Shaping a Minibinder Against the Ribonuclease P Protein

Our starting design is a 64-residue minibinder with three helices, and it has no confidently predicted way of sitting on its target, the protein component of ribonuclease P from Clostridium novyi. Every structure and binding verdict here comes from computation, not measurement.

Target sequence: MKKNERIRKNIEFRRVYRRGKSYSNSLLVLYVFKNNNNVDTSRVGISVSKKVGNSVVRSRVKRLISESYRLNCSNIKEKYDLVFVARNKSKDKTYKEIEGSVTNLLKRAGLYN

Starting design: SKVDEIIVLLQQYSAENSDEIMGQILELNKQMMIEAESEEEMQRAFRVLEESLETVDELDEAFQ

Each trial changes the best design so far, the incumbent, and is judged against it.

Problem: Might the L49A+V56I+E61I variant be expected to bind the target more poorly?

Solution: Yes, poorer binding is expected. These changes to helix 3 shorten a leucine, enlarge a valine and remove a charge. Neither design settles into a reliable pose, so contacts cannot tell us why.

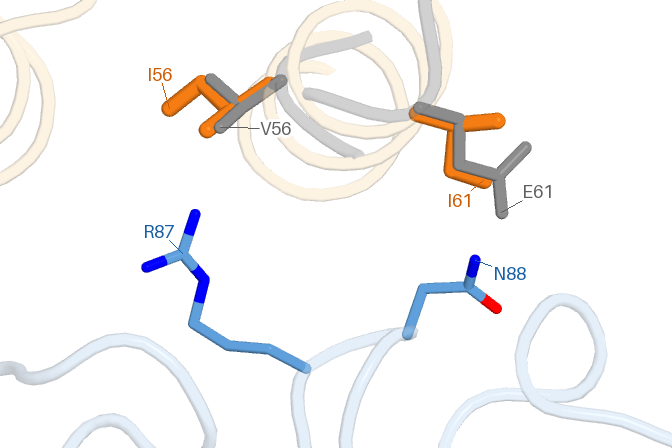
E61I and V56I near target Arg87 and Asn88, with the old binder laid onto the new pose, old side chains in gray, new ones in orange and target residues in blue. In every panel, a dashed line is a polar contact in that particular model; the description keeps to bonds found in a majority of the models.

Problem: Hypothetically, would M33F make this binder worse or better at binding?

Solution: Far better, by prediction. Met33, in helix 2, had no dependable placement. Phe33 rests against target Tyr17 and Arg18, and its backbone hydrogen-bonds to Arg18. A rigid, flat ring suits both a tyrosine and the long flank of an arginine, and plausibly anchors the binder. This variant becomes the incumbent.

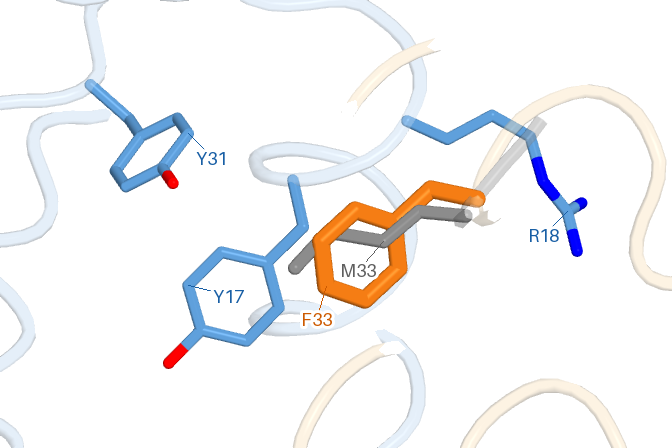
M33F with target Tyr17, Arg18 and Tyr31.

Problem: What's the predicted binding verdict on F63M?

Solution: Unfavorable: much weaker binding. Neither phenylalanine nor methionine at this end of helix 3 keeps in contact with the target, though binder Asp60 loses its salt bridge to target Arg87. The effect seems indirect, perhaps through the binder's own packing.

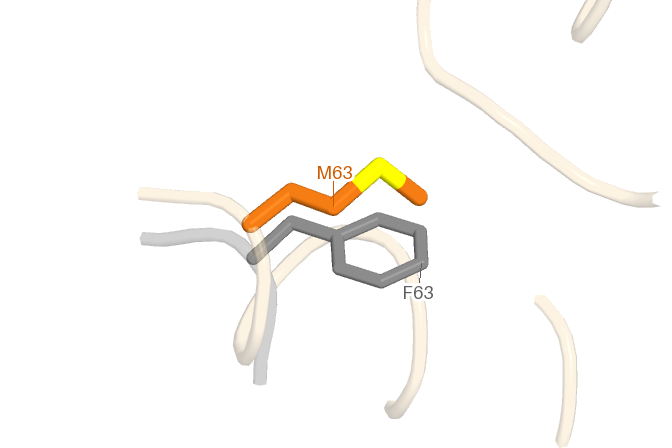
F63M, with no target residue near enough to draw.

Problem: Weaker or stronger in the model: the binder with I34L+A36V+F46V?

Solution: Weaker. In helix 2, Ile34 only grazed target Arg18, while Leu34 hydrogen-bonds to it through the backbone. The loop residue at 36 keeps its own backbone bond to Arg18. In helix 3, Val46 still meets target Tyr17 but offers less surface than phenylalanine, a possible cost that we cannot separate from the other changes.

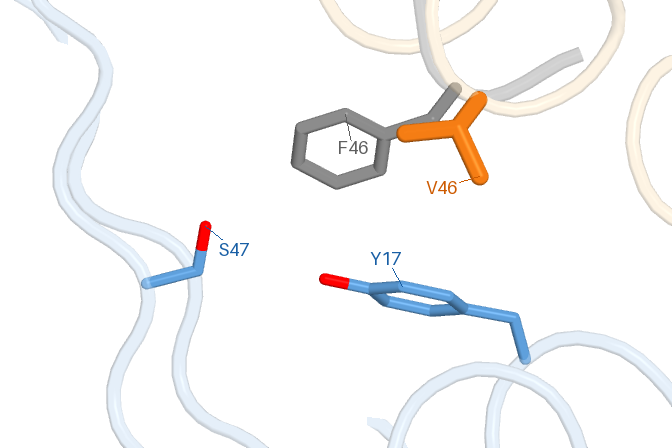
F46V with target Tyr17 and Ser47.

Problem: How would you characterise the modelled impact of S14T on the bound state?

Solution: It is essentially unaltered. Neither serine nor threonine in this binder loop holds a target contact. Elsewhere, binder Phe46 gains target Val85 and binder Leu53 gains target Arg87, while binder Asp60 loses its salt bridge to Arg87. The incumbent stays.

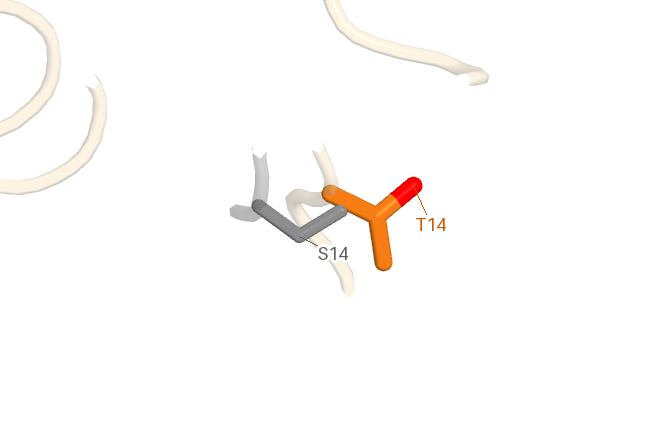
S14T, with no target residue within drawing range.

Problem: Suppose we are deciding whether to order A36M+F46Y+E50K. Should it bind better or worse than the incumbent?

Solution: Worse; predicted binding drops sharply. Binder Ala36, Phe46 and Glu50 engaged target Arg18, Tyr17 and Ser49 respectively, and now there is no trustworthy pose at all. Reversing a charge next to a target rich in lysine and arginine may hurt, but so may the added bulk at 36 or the hydroxyl at 46.

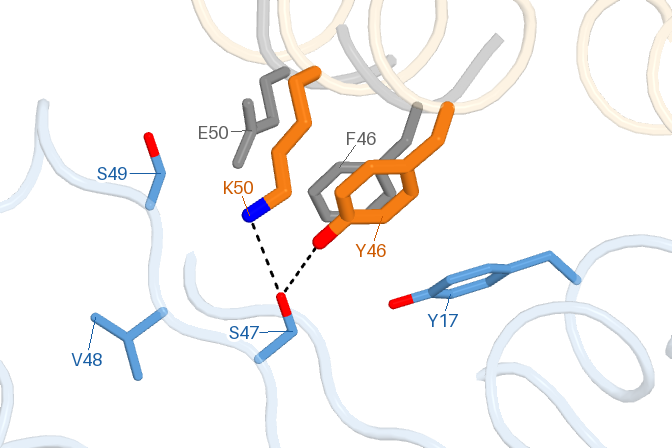
F46Y and E50K with target Tyr17, Ser47, Val48 and Ser49.

Problem: Would we expect E50H to bind more poorly?

Solution: Yes, weaker binding is predicted. His50, in helix 3, lies against target Ser49 just as Glu50 did. Binder Leu53 picks up target Arg87, but binder Glu54 loses touch with target Lys51. Since this change comes alone, we can infer that glutamate offers something here, possibly its negative charge.

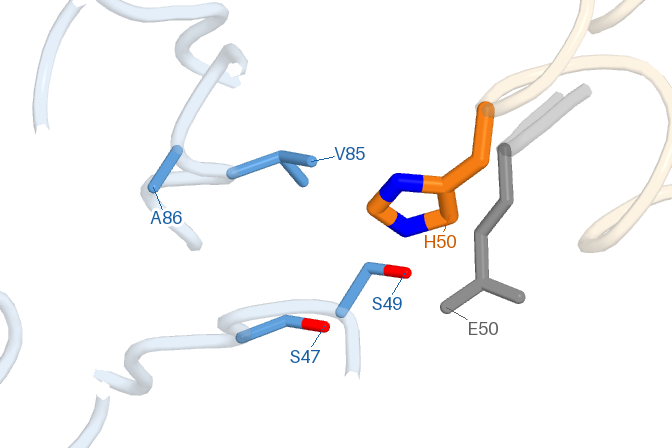
E50H with target Ser47, Ser49, Val85 and Ala86.

Problem: In principle, would Q11E make binding worse or better?

Solution: Far worse, the prediction says. Position 11, in helix 1, has no lasting target contact as glutamine or glutamate, and the only difference is that binder Leu26 now meets target Val29. The contacts do not explain the loss. Evidently a basic target does not reward added acid just anywhere.

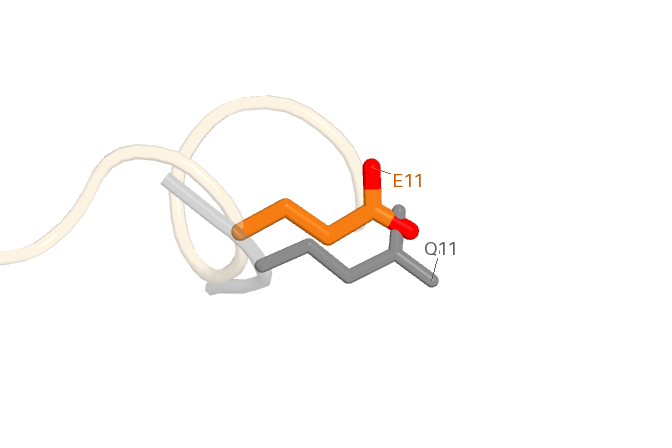
Q11E, with no target residue close enough to show.

Problem: What's the computed verdict on D4N+S14T+E51D?

Solution: Favorable: stronger predicted binding. Binder positions 4, in helix 1, and 14 remain off the interface. In helix 3, Glu51 had no stable partner, whereas the shorter Asp51 forms a salt bridge with the target's Lys51. The shifts at binder Phe46, Leu53 and Asp60 repeat those of S14T alone, which was neutral. The new bridge is an attractive explanation, but D4N may also contribute. All three changes enter the incumbent.

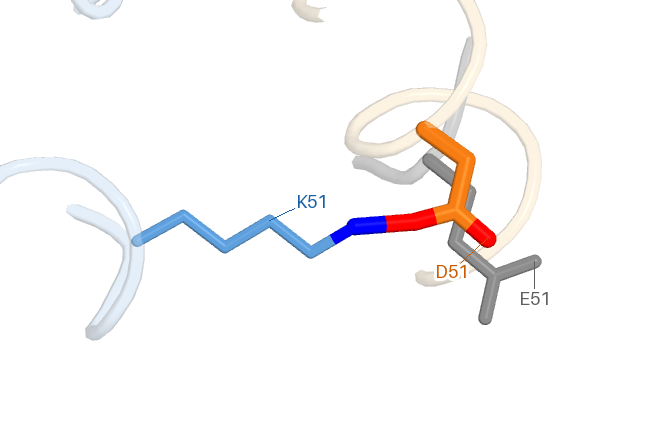
E51D with target Lys51.

Problem: Is the binder with F33Q+F46N+L53N predicted to be weaker or stronger?

Solution: Much weaker. Binder Phe33 lay against target Tyr17 and Arg18, Phe46 against Tyr17 and Val85, and Leu53 against Val29 and Arg87. With amides in their place, the binder adopts a different pose. Gln33 hydrogen-bonds to target Tyr31 and, by its backbone, to Arg87; Asn46 bonds to Ser22, and Asn53 to Arg18. These bonds apparently cannot replace the lost hydrophobic packing.

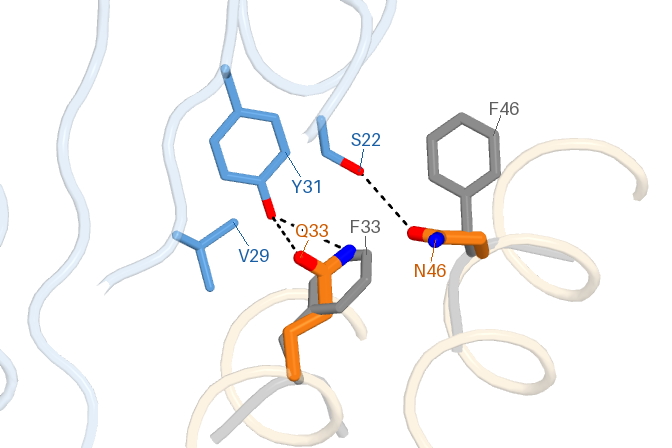
F33Q and F46N with target Ser22, Val29 and Tyr31, the old binder laid onto the new pose.

Problem: What does N29L+F46M+E54I do to the modelled bound state?

Solution: It destabilises it. In helix 2, Asn29 brushed target Tyr31, and Leu29 finds no regular partner. In helix 3, Met46 keeps target Tyr17 but loses Val85, while Ile54 touches target Lys51 and Asn88 but cannot make the salt bridge Glu54 had with Lys51. Binder Glu50 also loses a hydrogen bond to target Ser49. Binder Phe33, Met42 and Asp57 gain contacts, seemingly too little to offset the lost polar pairings and ring.

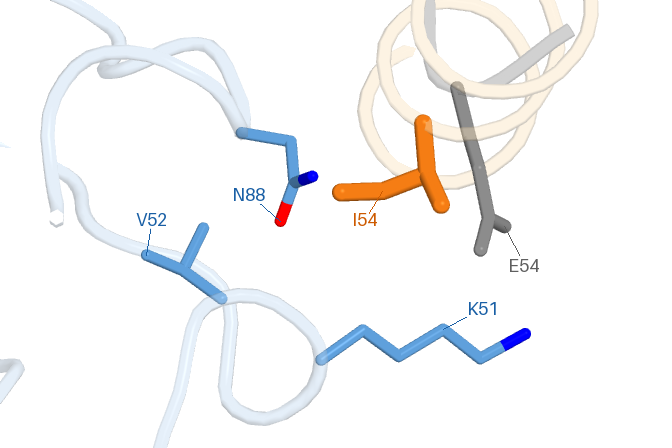
E54I with target Lys51, Val52 and Asn88.

Problem: Before we order L26K+L53K+V56A, is it likely to bind better or worse than the incumbent?

Solution: Far worse; the prediction no longer finds a definite pose. Binder Leu26, in helix 2, skimmed target Ser22, Ser24 and Tyr31. In helix 3, Val56 skimmed target Arg87, and Leu53 sat against Val29 and Arg87. A lysine between a valine and an arginine looks a poor match, though any of the three changes could matter.

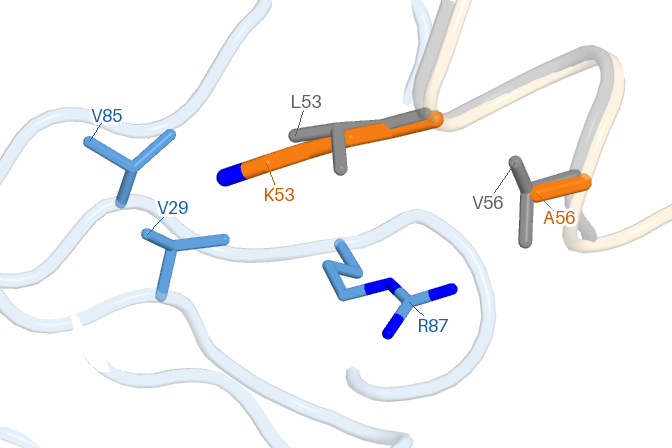
L53K and V56A with target Val29, Val85 and Arg87, the variant laid onto the earlier design's pose.

Problem: Might L49R be expected to bind more poorly?

Solution: No; it is predicted to bind better. Binder Leu49, in helix 3, leaned on target Tyr31. Arg49 hydrogen-bonds to that tyrosine and lies along Tyr17 and Val85. Its long chain and polar tip probably suit this partly greasy, partly polar patch, despite the added positive charge. Binder Leu26 gains target Ser22, while Phe46 gives up Val85, and Ala36 and Asp57 lose hydrogen bonds to target Arg18 and Asn88. L49R joins the incumbent.

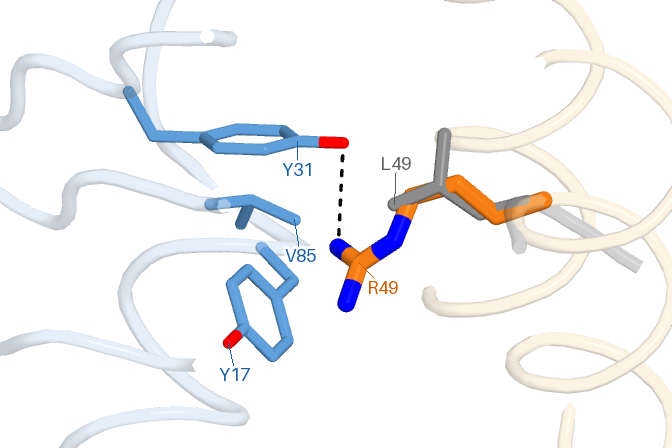
L49R with target Tyr17, Tyr31 and Val85.

Problem: Hypothetically, would M22Y make this a worse binder or a better one?

Solution: Much worse, as modelled. Binder Met22, in helix 2, only just reached target Ser24 and Arg87, and with Tyr22 the pose becomes uncertain. Perhaps a stiff, bulky ring cannot fit where a flexible chain could.

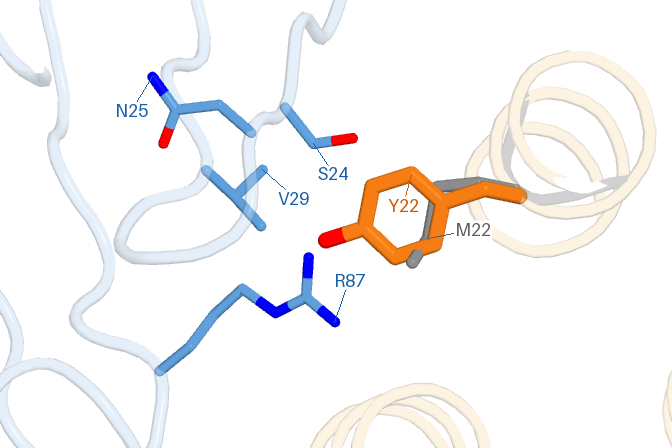
M22Y with target Ser24, Asn25, Val29 and Arg87, the variant laid onto the earlier design's pose.

Problem: What's the predicted verdict on F63M in the present incumbent?

Solution: Unfavorable: weaker binding, though less dramatically than before. Position 63 again has no persistent target contact. Binder Asp57 gains target Lys89, and binder Glu50 leaves target Ser49. A loss in both backgrounds suggests that Phe63 has a supporting role the target contacts do not reveal.

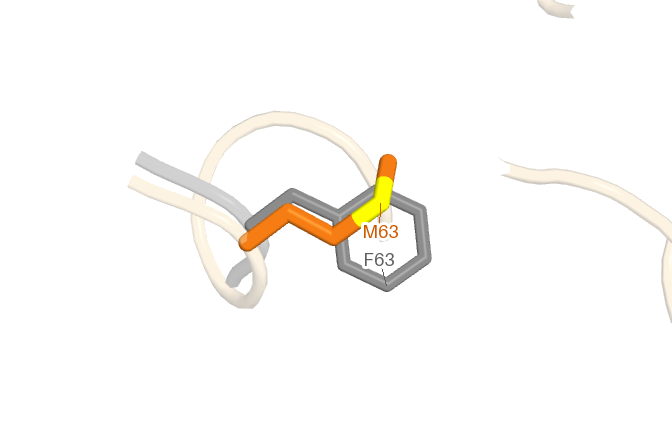
F63M, with no target residue near enough to appear.

Problem: Weaker or stronger by prediction: the binder with M42E+F46I+E50Y?

Solution: Far weaker. Along helix 3, Met42 lay against target Arg14, Phe46 against Arg14 and Tyr17, and Glu50 against Ser49. The pose shifts, leaving Ile46 and Tyr50 without steady partners, while Glu42 hydrogen-bonds to target Ser24 and pairs with Arg87. Binder Glu39 loses its salt bridge to Arg14, Leu26 leaves target Ser22, and Lys30 trades target Arg19 for Tyr17. A new salt bridge seems poor compensation for this disruption.

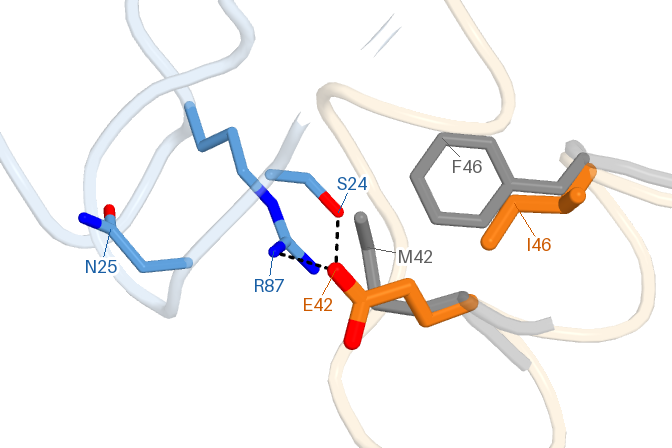
M42E and F46I with target Ser24, Asn25 and Arg87, the old binder laid onto the new pose.

Problem: How would you describe the computed effect of L53F on the bound state?

Solution: It is about unchanged. Phe53 covers target Val29 and Arg87 as Leu53 did, suggesting that either hydrophobic shape will serve. Binder Asp57 gains target Lys89 and binder Glu50 loses target Ser49. The incumbent keeps its leucine.

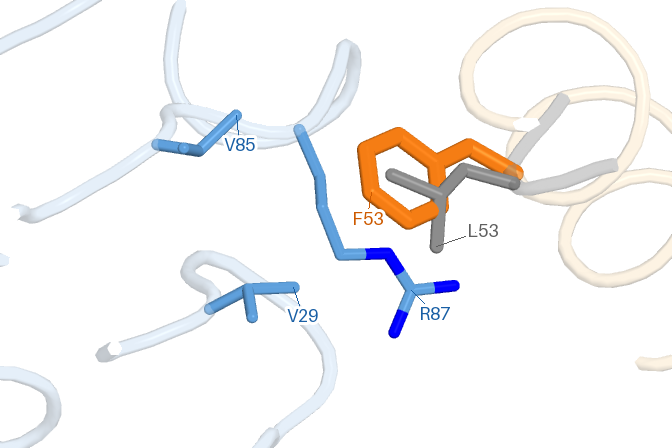
L53F with target Val29, Val85 and Arg87.

Problem: If we order L26G+K30N+D51S, should we expect better or worse binding than the incumbent's?

Solution: Worse; predicted binding falls steeply. In helix 2, Leu26 met target Ser22, and Lys30 lay along target Arg18 and Arg19 while hydrogen-bonding to the Gly20 backbone. In a shifted pose, Gly26 hardly reaches target Tyr17, and Asn30 moves to Tyr17 and Tyr31, hydrogen-bonding to the latter. Binder Ser51 and Glu54 make no salt bridge to target Lys51, and binder Glu50 and Leu53 slip off target Ser49 and Val29. Lost reach, lost charge and a helix-weakening glycine could all contribute.

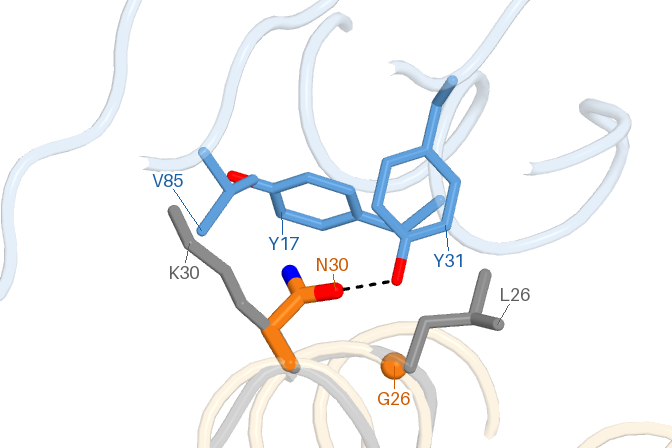
K30N and L26G with target Tyr17, Tyr31 and Val85, the old binder laid onto the new pose.

The best design overall carries D4N+S14T+M33F+L49R+E51D. It has a confidently modelled interface and is predicted to bind far better than the start.

Final design: SKVNEIIVLLQQYTAENSDEIMGQILELNKQMFIEAESEEEMQRAFRVREDSLETVDELDEAFQ

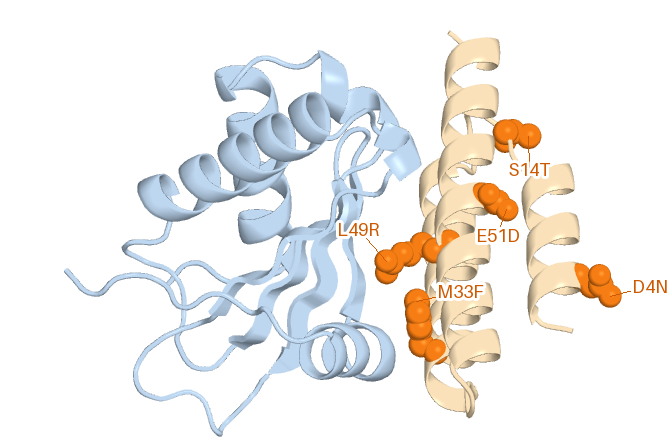
The whole final complex, with the target in pale blue, the binder in pale orange and side chains that differ from the start as orange spheres.

So what does this target want? The predictions favor helices 2 and 3 laid across its Tyr17 and the neighboring strands. The clearest preferences are an aromatic ring at binder position 33, against target Tyr17 and Arg18, and arginine at 49, reaching Tyr17, Tyr31 and Val85. Position 53 takes leucine or phenylalanine against target Val29 and Arg87. Binder Leu26, Ile34, Met42 and Phe46 complete the hydrophobic face, and Lys30 reaches the backbone of target Gly20. Every replacement of Phe46 fares worse, though always alongside other changes.

Around this face, the predictions favor acids with definite partners: binder Glu39 with target Arg14, Asp51 and Glu54 with target Lys51, Asp57 with target Arg87, and Glu50 beside target Ser49. They argue against making the hydrophobic face broadly polar, removing those acids, putting tyrosine at 22, and assuming that distant positions are free to change, since both Q11E and F63M weaken predicted binding without a steady target contact of their own.